Interviewer: What surface does this minibinder cover on its target, a Crp-type helix-turn-helix transcription regulator from Carnobacteriaceae?

Target: MSKSIQLFDGMTDEQVQTILSKLPSRKYKKNHMLIFEDDPIEKIYIIKSGMLKVYRMYEGKELILGFVKKHEVLGEIELFSDGNALSSVEVIEDGEIYYLSQADFTTLLYENKALLKNIFRIYNQRFKALNRQIQNLTFHSVHTRVCRTLLDFIENSETSTDLIIQHTNQSTIASIIGATRESVSKTFKDLQDEKIIALESKKIRILNLSKLEAYANI

Starting binder: MSAFSKQLYRIAEAILGDEDVALMVVAIFEIIEEILKKFKQFRKTIKDPELREALRELIEELEEELKKQLEKFIKAYEKRLRRRRRRR

Designer: Mostly a hydrophobic helical face, including F120, Y123, F127 and I134, plus neighbouring strands bearing R56, Y58 and L63. I give target residues by letter and number, and binder residues by position. All structures and outcomes here are computed, with nothing measured in a lab.

Interviewer: Each trial modifies the incumbent, the best design so far. We begin with I to M at position 31, against R56 and L65, and A to L at 76, grazing F139.

Designer: Predicted affinity is about the same, so neither is kept. Methionine trades R56 for L86, and leucine meets F139 to no evident benefit.

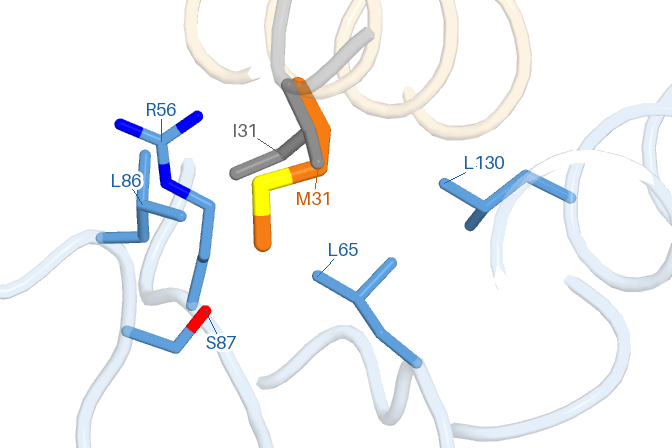
I to M at position 31 near target R56, L65 and L86, with the old side chain gray, the new orange and the target blue. In every panel, a dashed line is a polar contact in that particular model; a bond that most other predictions lack is treated as absent in the text.

Interviewer: Next come L to A at 23, beside Y58 and E59; K to A at 38, bonded to S81 and D82; L to N at 58, on F120; and L to H at 66, without a steady partner.

Designer: The design ranks level and is set aside. The lysine's bonds vanish, but asparagine hydrogen-bonds to N124 and histidine reaches F127, perhaps compensating.

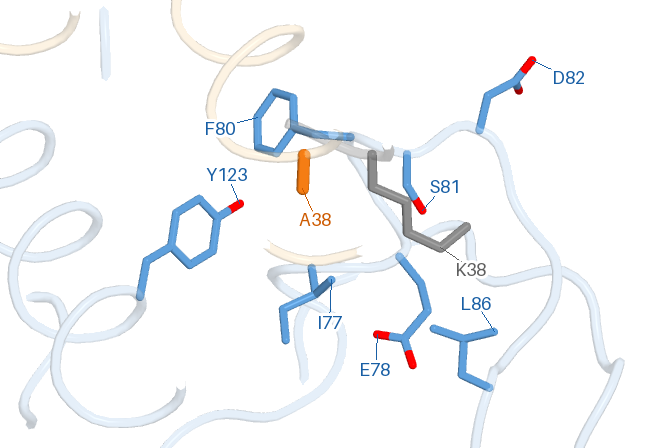
K to A at position 38, near target I77, S81 and D82.

Interviewer: And I to V at 15, in the first helix, with no lasting target contact?

Designer: No real change is predicted, and the incumbent stays. Valine finds no partner either, which probably explains it.

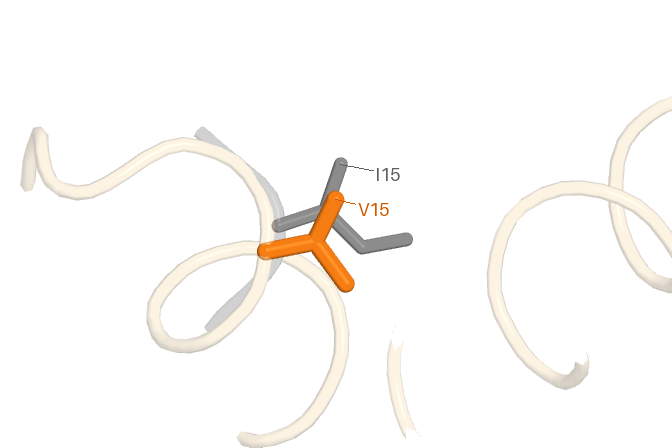
I to V at position 15, with no target residue close enough to draw.

Interviewer: What about F to L at 39, among I77, I119 and Y123, with K to L at 72, brushing Q135 and F139?

Designer: That is expected to be a stronger binder, and becomes the incumbent. Leucine 39 keeps only Y123, which positions 42 and 58 now also touch. Leucine 72 rests on F139, plausibly suiting that ring better than a charged side chain.

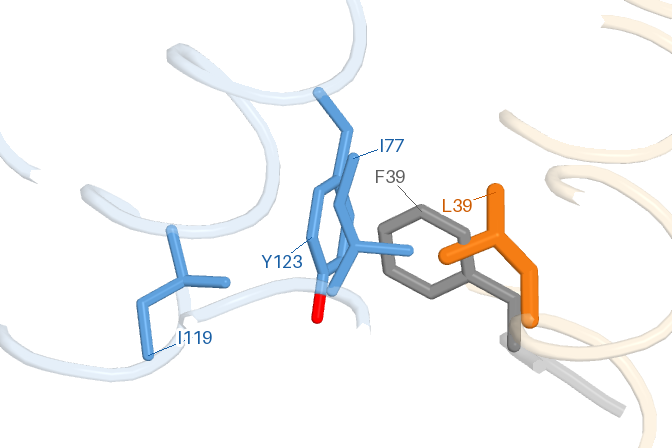
F to L at position 39, near target I77, I119 and Y123.

Interviewer: Now F to Y at 29, on I134, and K to N at 38, bonded to S81 and D82.

Designer: Predicted affinity decreases. Tyrosine retains I134, while the short asparagine loses those bonds. Since the design with alanine at 38 held level, lost bonds may not be the whole explanation.

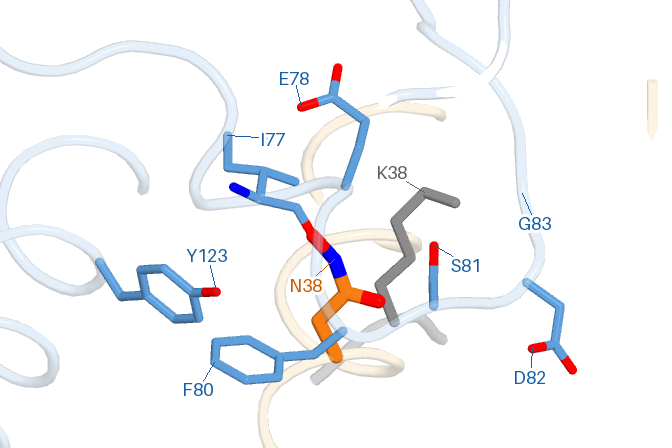
K to N at position 38, near target I77, S81 and D82.

Interviewer: Take F to L at 42, against F80, L116 and Y123, with L to N at 58, against F120, Y123 and N124.

Designer: It ranks lower. Leucine exchanges Y123 for F120, and asparagine keeps only N124, through a hydrogen bond. The swap at 58 appeared earlier without a net loss, so I suspect the missing ring at 42.

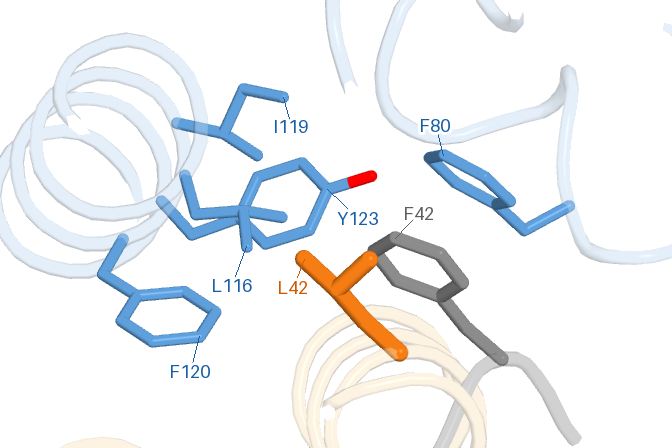
F to L at position 42, near target F80, L116 and Y123.

Interviewer: Suppose we combine E to D at 34, salt-bridged to R56; F to H at 42, in that same pocket; A to G at 54, on F120; and L to I at 72, on F139.

Designer: A large predicted loss follows. Isoleucine holds F139, but aspartate loses the bridge, histidine retains only F80, and glycine hardly reaches F120. Thinner hydrophobic packing is a likely cause.

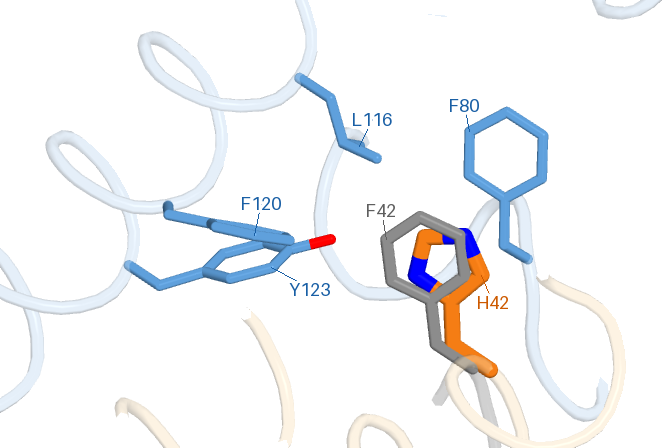
F to H at position 42, near target F80, L116 and Y123.

Interviewer: Then V to N at 21, by L137 and G178; I to T at 28, among L63, L130, Q133 and I134; E to N at 34, paired with R56; and I to V at 46, skimming F120.

Designer: This is predicted to bind more weakly. Position 21 loosens, threonine loses L63 and Q133, the bridge goes, and 46 disengages. Polar groups probably suit the greasy patch around 21 and 28 poorly.

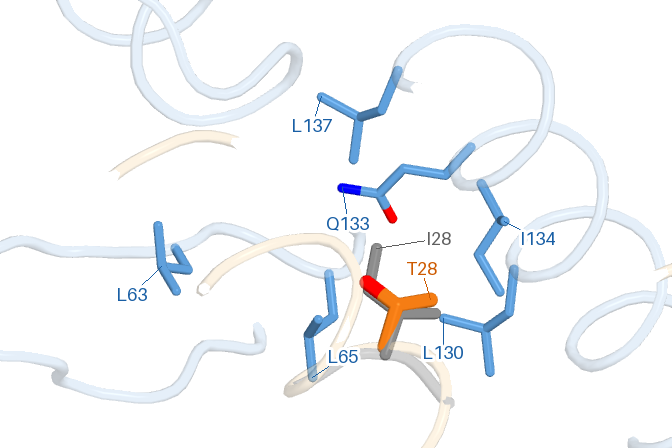
I to T at position 28, near target L63, L130 and I134.

Interviewer: How about I to K at 31, on R56 and L65; D to W at 48, paired with K113; A to S at 54, on F120; and F to R at 73, on T138?

Designer: Predicted affinity drops sharply. Lysine hydrogen-bonds to S87, arginine to T138, and tryptophan spreads onto Y110 and L116. However, the K113 bridge goes and serine scarcely meets F120. Placing new charges against hydrophobic residues may also cost something.

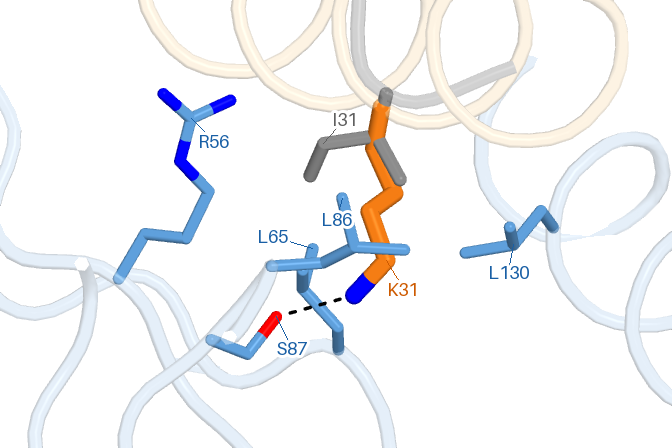
I to K at position 31, near target R56, L65 and S87.

Interviewer: And L to F at 16, touching T138, with L to K at 72, touching F139?

Designer: The pair ranks lower. Phenylalanine adds L137, but the restored lysine only grazes F139. That supports leucine 72 contributing to the earlier predicted gain, without isolating it.

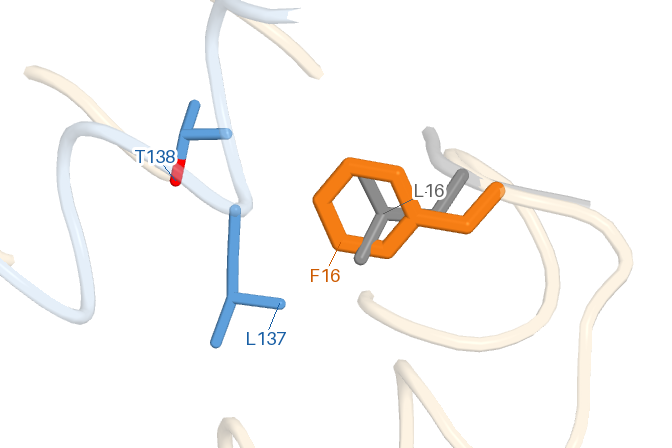
L to F at position 16, near target L137 and T138.

Interviewer: Consider I to V at 31, on R56 and L65; L to R at 39, on Y123; D to N at 48, paired with K113; and L to A at 55, on F120.

Designer: We expect a much weaker binder. Valine and alanine keep their partners, asparagine loses K113, and arginine lies against F120 and Y123. Burying that charge is a plausible penalty.

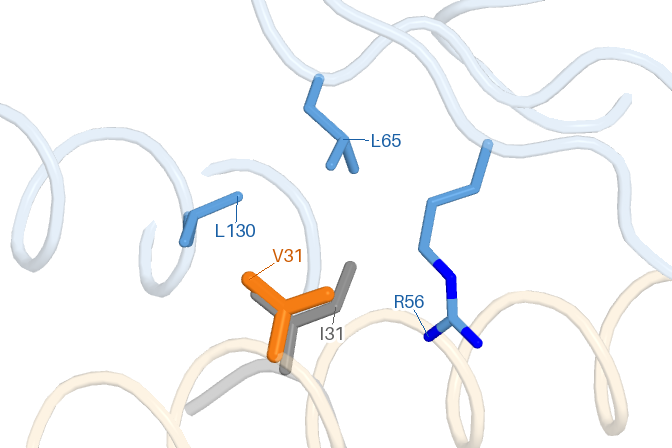
I to V at position 31, near target R56, L65 and L130.

Interviewer: Next, I to T at 31, on R56 and L65; I to T at 32, on F127 and L130; I to M at 35, on I77; and F to Y at 73, on T138.

Designer: The ranking hardly moves, so the incumbent stands. Threonine 31 hydrogen-bonds to R56, tyrosine to T138, and methionine reaches Y123 and F127. These may offset the smaller side chains at 31 and 32.

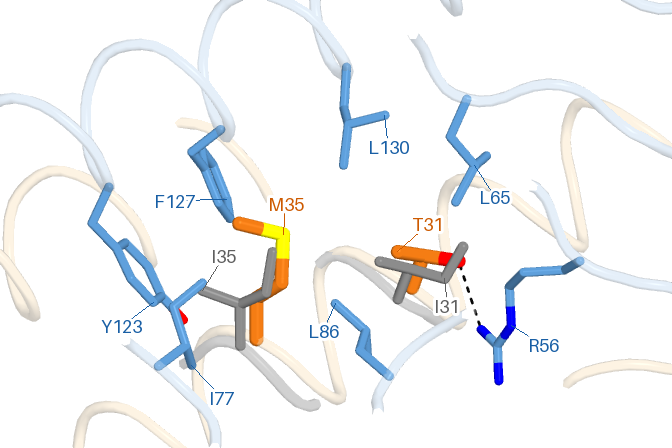
I to M at position 35 and I to T at 31, near target R56, L86, Y123 and F127.

Interviewer: What of Q to K at 41, beside S81, with F to L at 42, against F80, L116 and Y123?

Designer: It is a predicted loss. Lysine stays by S81, while leucine holds only F80, again suggesting that this pocket prefers phenylalanine.

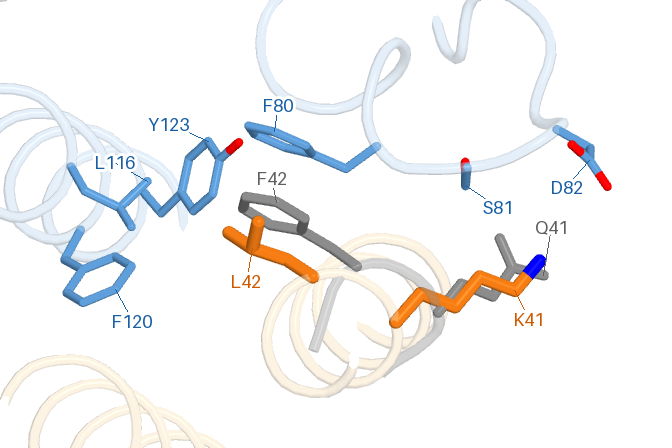
F to L at position 42 and Q to K at 41, near target F80, S81 and L116.

Interviewer: Now L to Y at 16, on T138; D to Y at 20, paired with K61; I to S at 28, in the L130 patch; and K to L at 38, bonded to S81 and D82.

Designer: It ranks far lower. The tyrosines add contacts, but both salt bridges disappear and serine retains only I134. As with threonine, shrinking position 28 probably leaves hydrophobic surface uncovered.

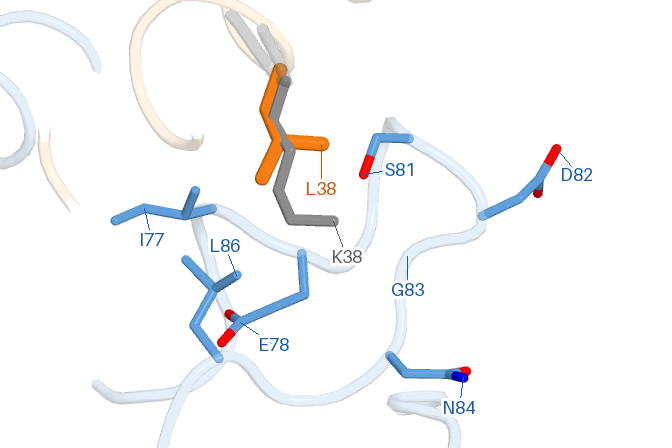
K to L at position 38, near target I77, S81, D82 and L86.

Interviewer: And A to I at 27, which sits just at the edge of R56 and L63?

Designer: Predicted affinity increases, giving a new incumbent. Isoleucine settles against R56, Y58 and L63, apparently filling space alanine leaves open. This lone swap earns the credit, even though the bridge from 34 to R56 is lost.

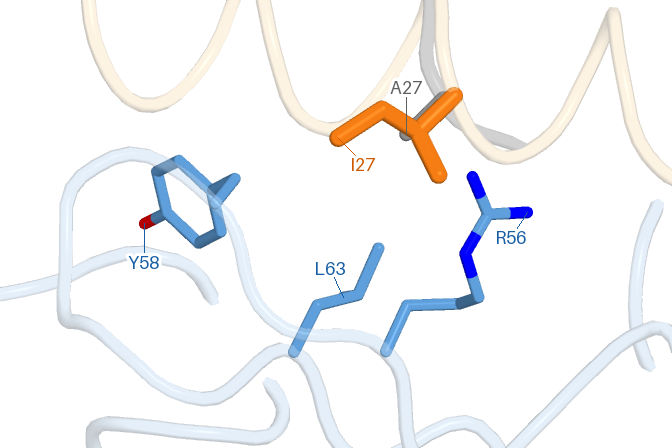
A to I at position 27, near target R56, Y58 and L63.

Interviewer: Then E to R at 34, beside L86, and L to K at 39, on Y123?

Designer: That is predicted to bind far more weakly. Lysine hydrogen-bonds to Y123 and the I77 backbone, yet carries charge into a hydrophobic spot, while arginine approaches the like-charged R56. Either could hurt.

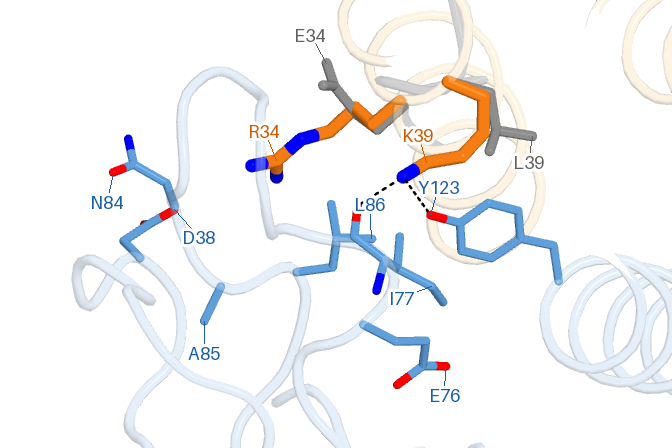
L to K at position 39 and E to R at 34, near target I77, L86 and Y123.

Interviewer: What happens with F to L at 29, on I134, and I to L at 31, on R56 and L65?

Designer: The result ranks lower. Position 29 keeps I134, and 31 trades R56 for L86 and L130. These contacts offer no clear explanation.

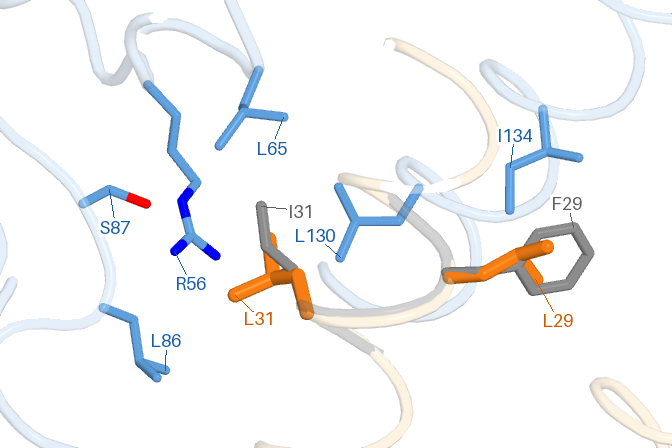
I to L at position 31 and F to L at 29, near target L65, L86 and I134.

Interviewer: Take A to M at 12 and T to K at 45, both without steady partners, plus I to L at 31, on R56 and L65, and L to A at 55, on F120.

Designer: This is predicted to bind more tightly and is kept. Methionine reaches T138, while lysine pairs with D82 and hydrogen-bonds to the F80 backbone. Leucine touches L65 and L86, and alanine retains F120. Those two swaps also appear in lower-ranked designs, so I lean toward 12 and 45 as the explanation.

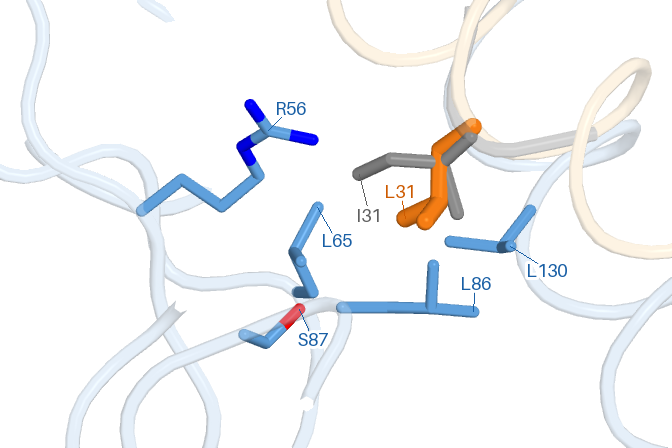
I to L at position 31, near target R56, L65 and L86.

Interviewer: Which design comes out best overall?

Designer: That one, which ranks far above the start with a confidently modelled interface. It carries the swaps at 39 and 72, then 27, then 12, 31, 45 and 55.

Final binder: MSAFSKQLYRIMEAILGDEDVALMVVIIFELIEEILKKLKQFRKKIKDPELREAARELIEELEEELKKQLELFIKAYEKRLRRRRRRR

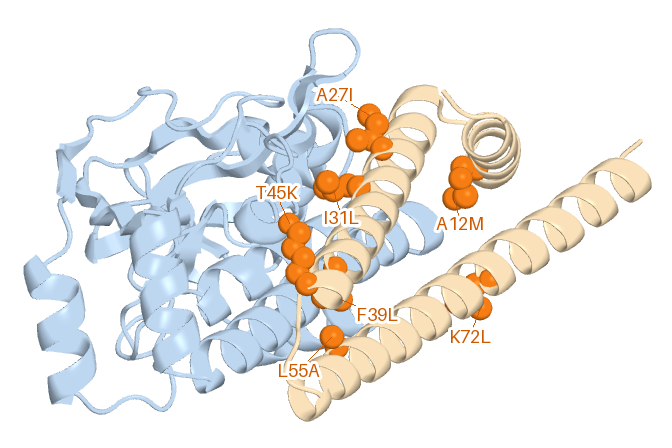
The final complex, with the target pale blue, the binder pale orange and side chains differing from the start as orange spheres.

Interviewer: So what does this target want?

Designer: The predictions favor hydrophobic coverage along the binder's second helix: isoleucine at 27 against the strands, isoleucine at 28 by L130 and I134, leucine at 39 on Y123, and phenylalanine at 42 by F80 and L116. They also lean toward leucine at 72 on F139, methionine at 12 on T138, and complementary edge charges, with lysine at 45 facing D82 and aspartate at 48 facing K113. Position 31 accepts several uncharged side chains.

They disfavor small polar residues at 28, positive charge at 39, and replacing phenylalanine at 42 or 29, although these lessons come from combined swaps. Extra hydrogen bonds alone do not ensure a predicted gain.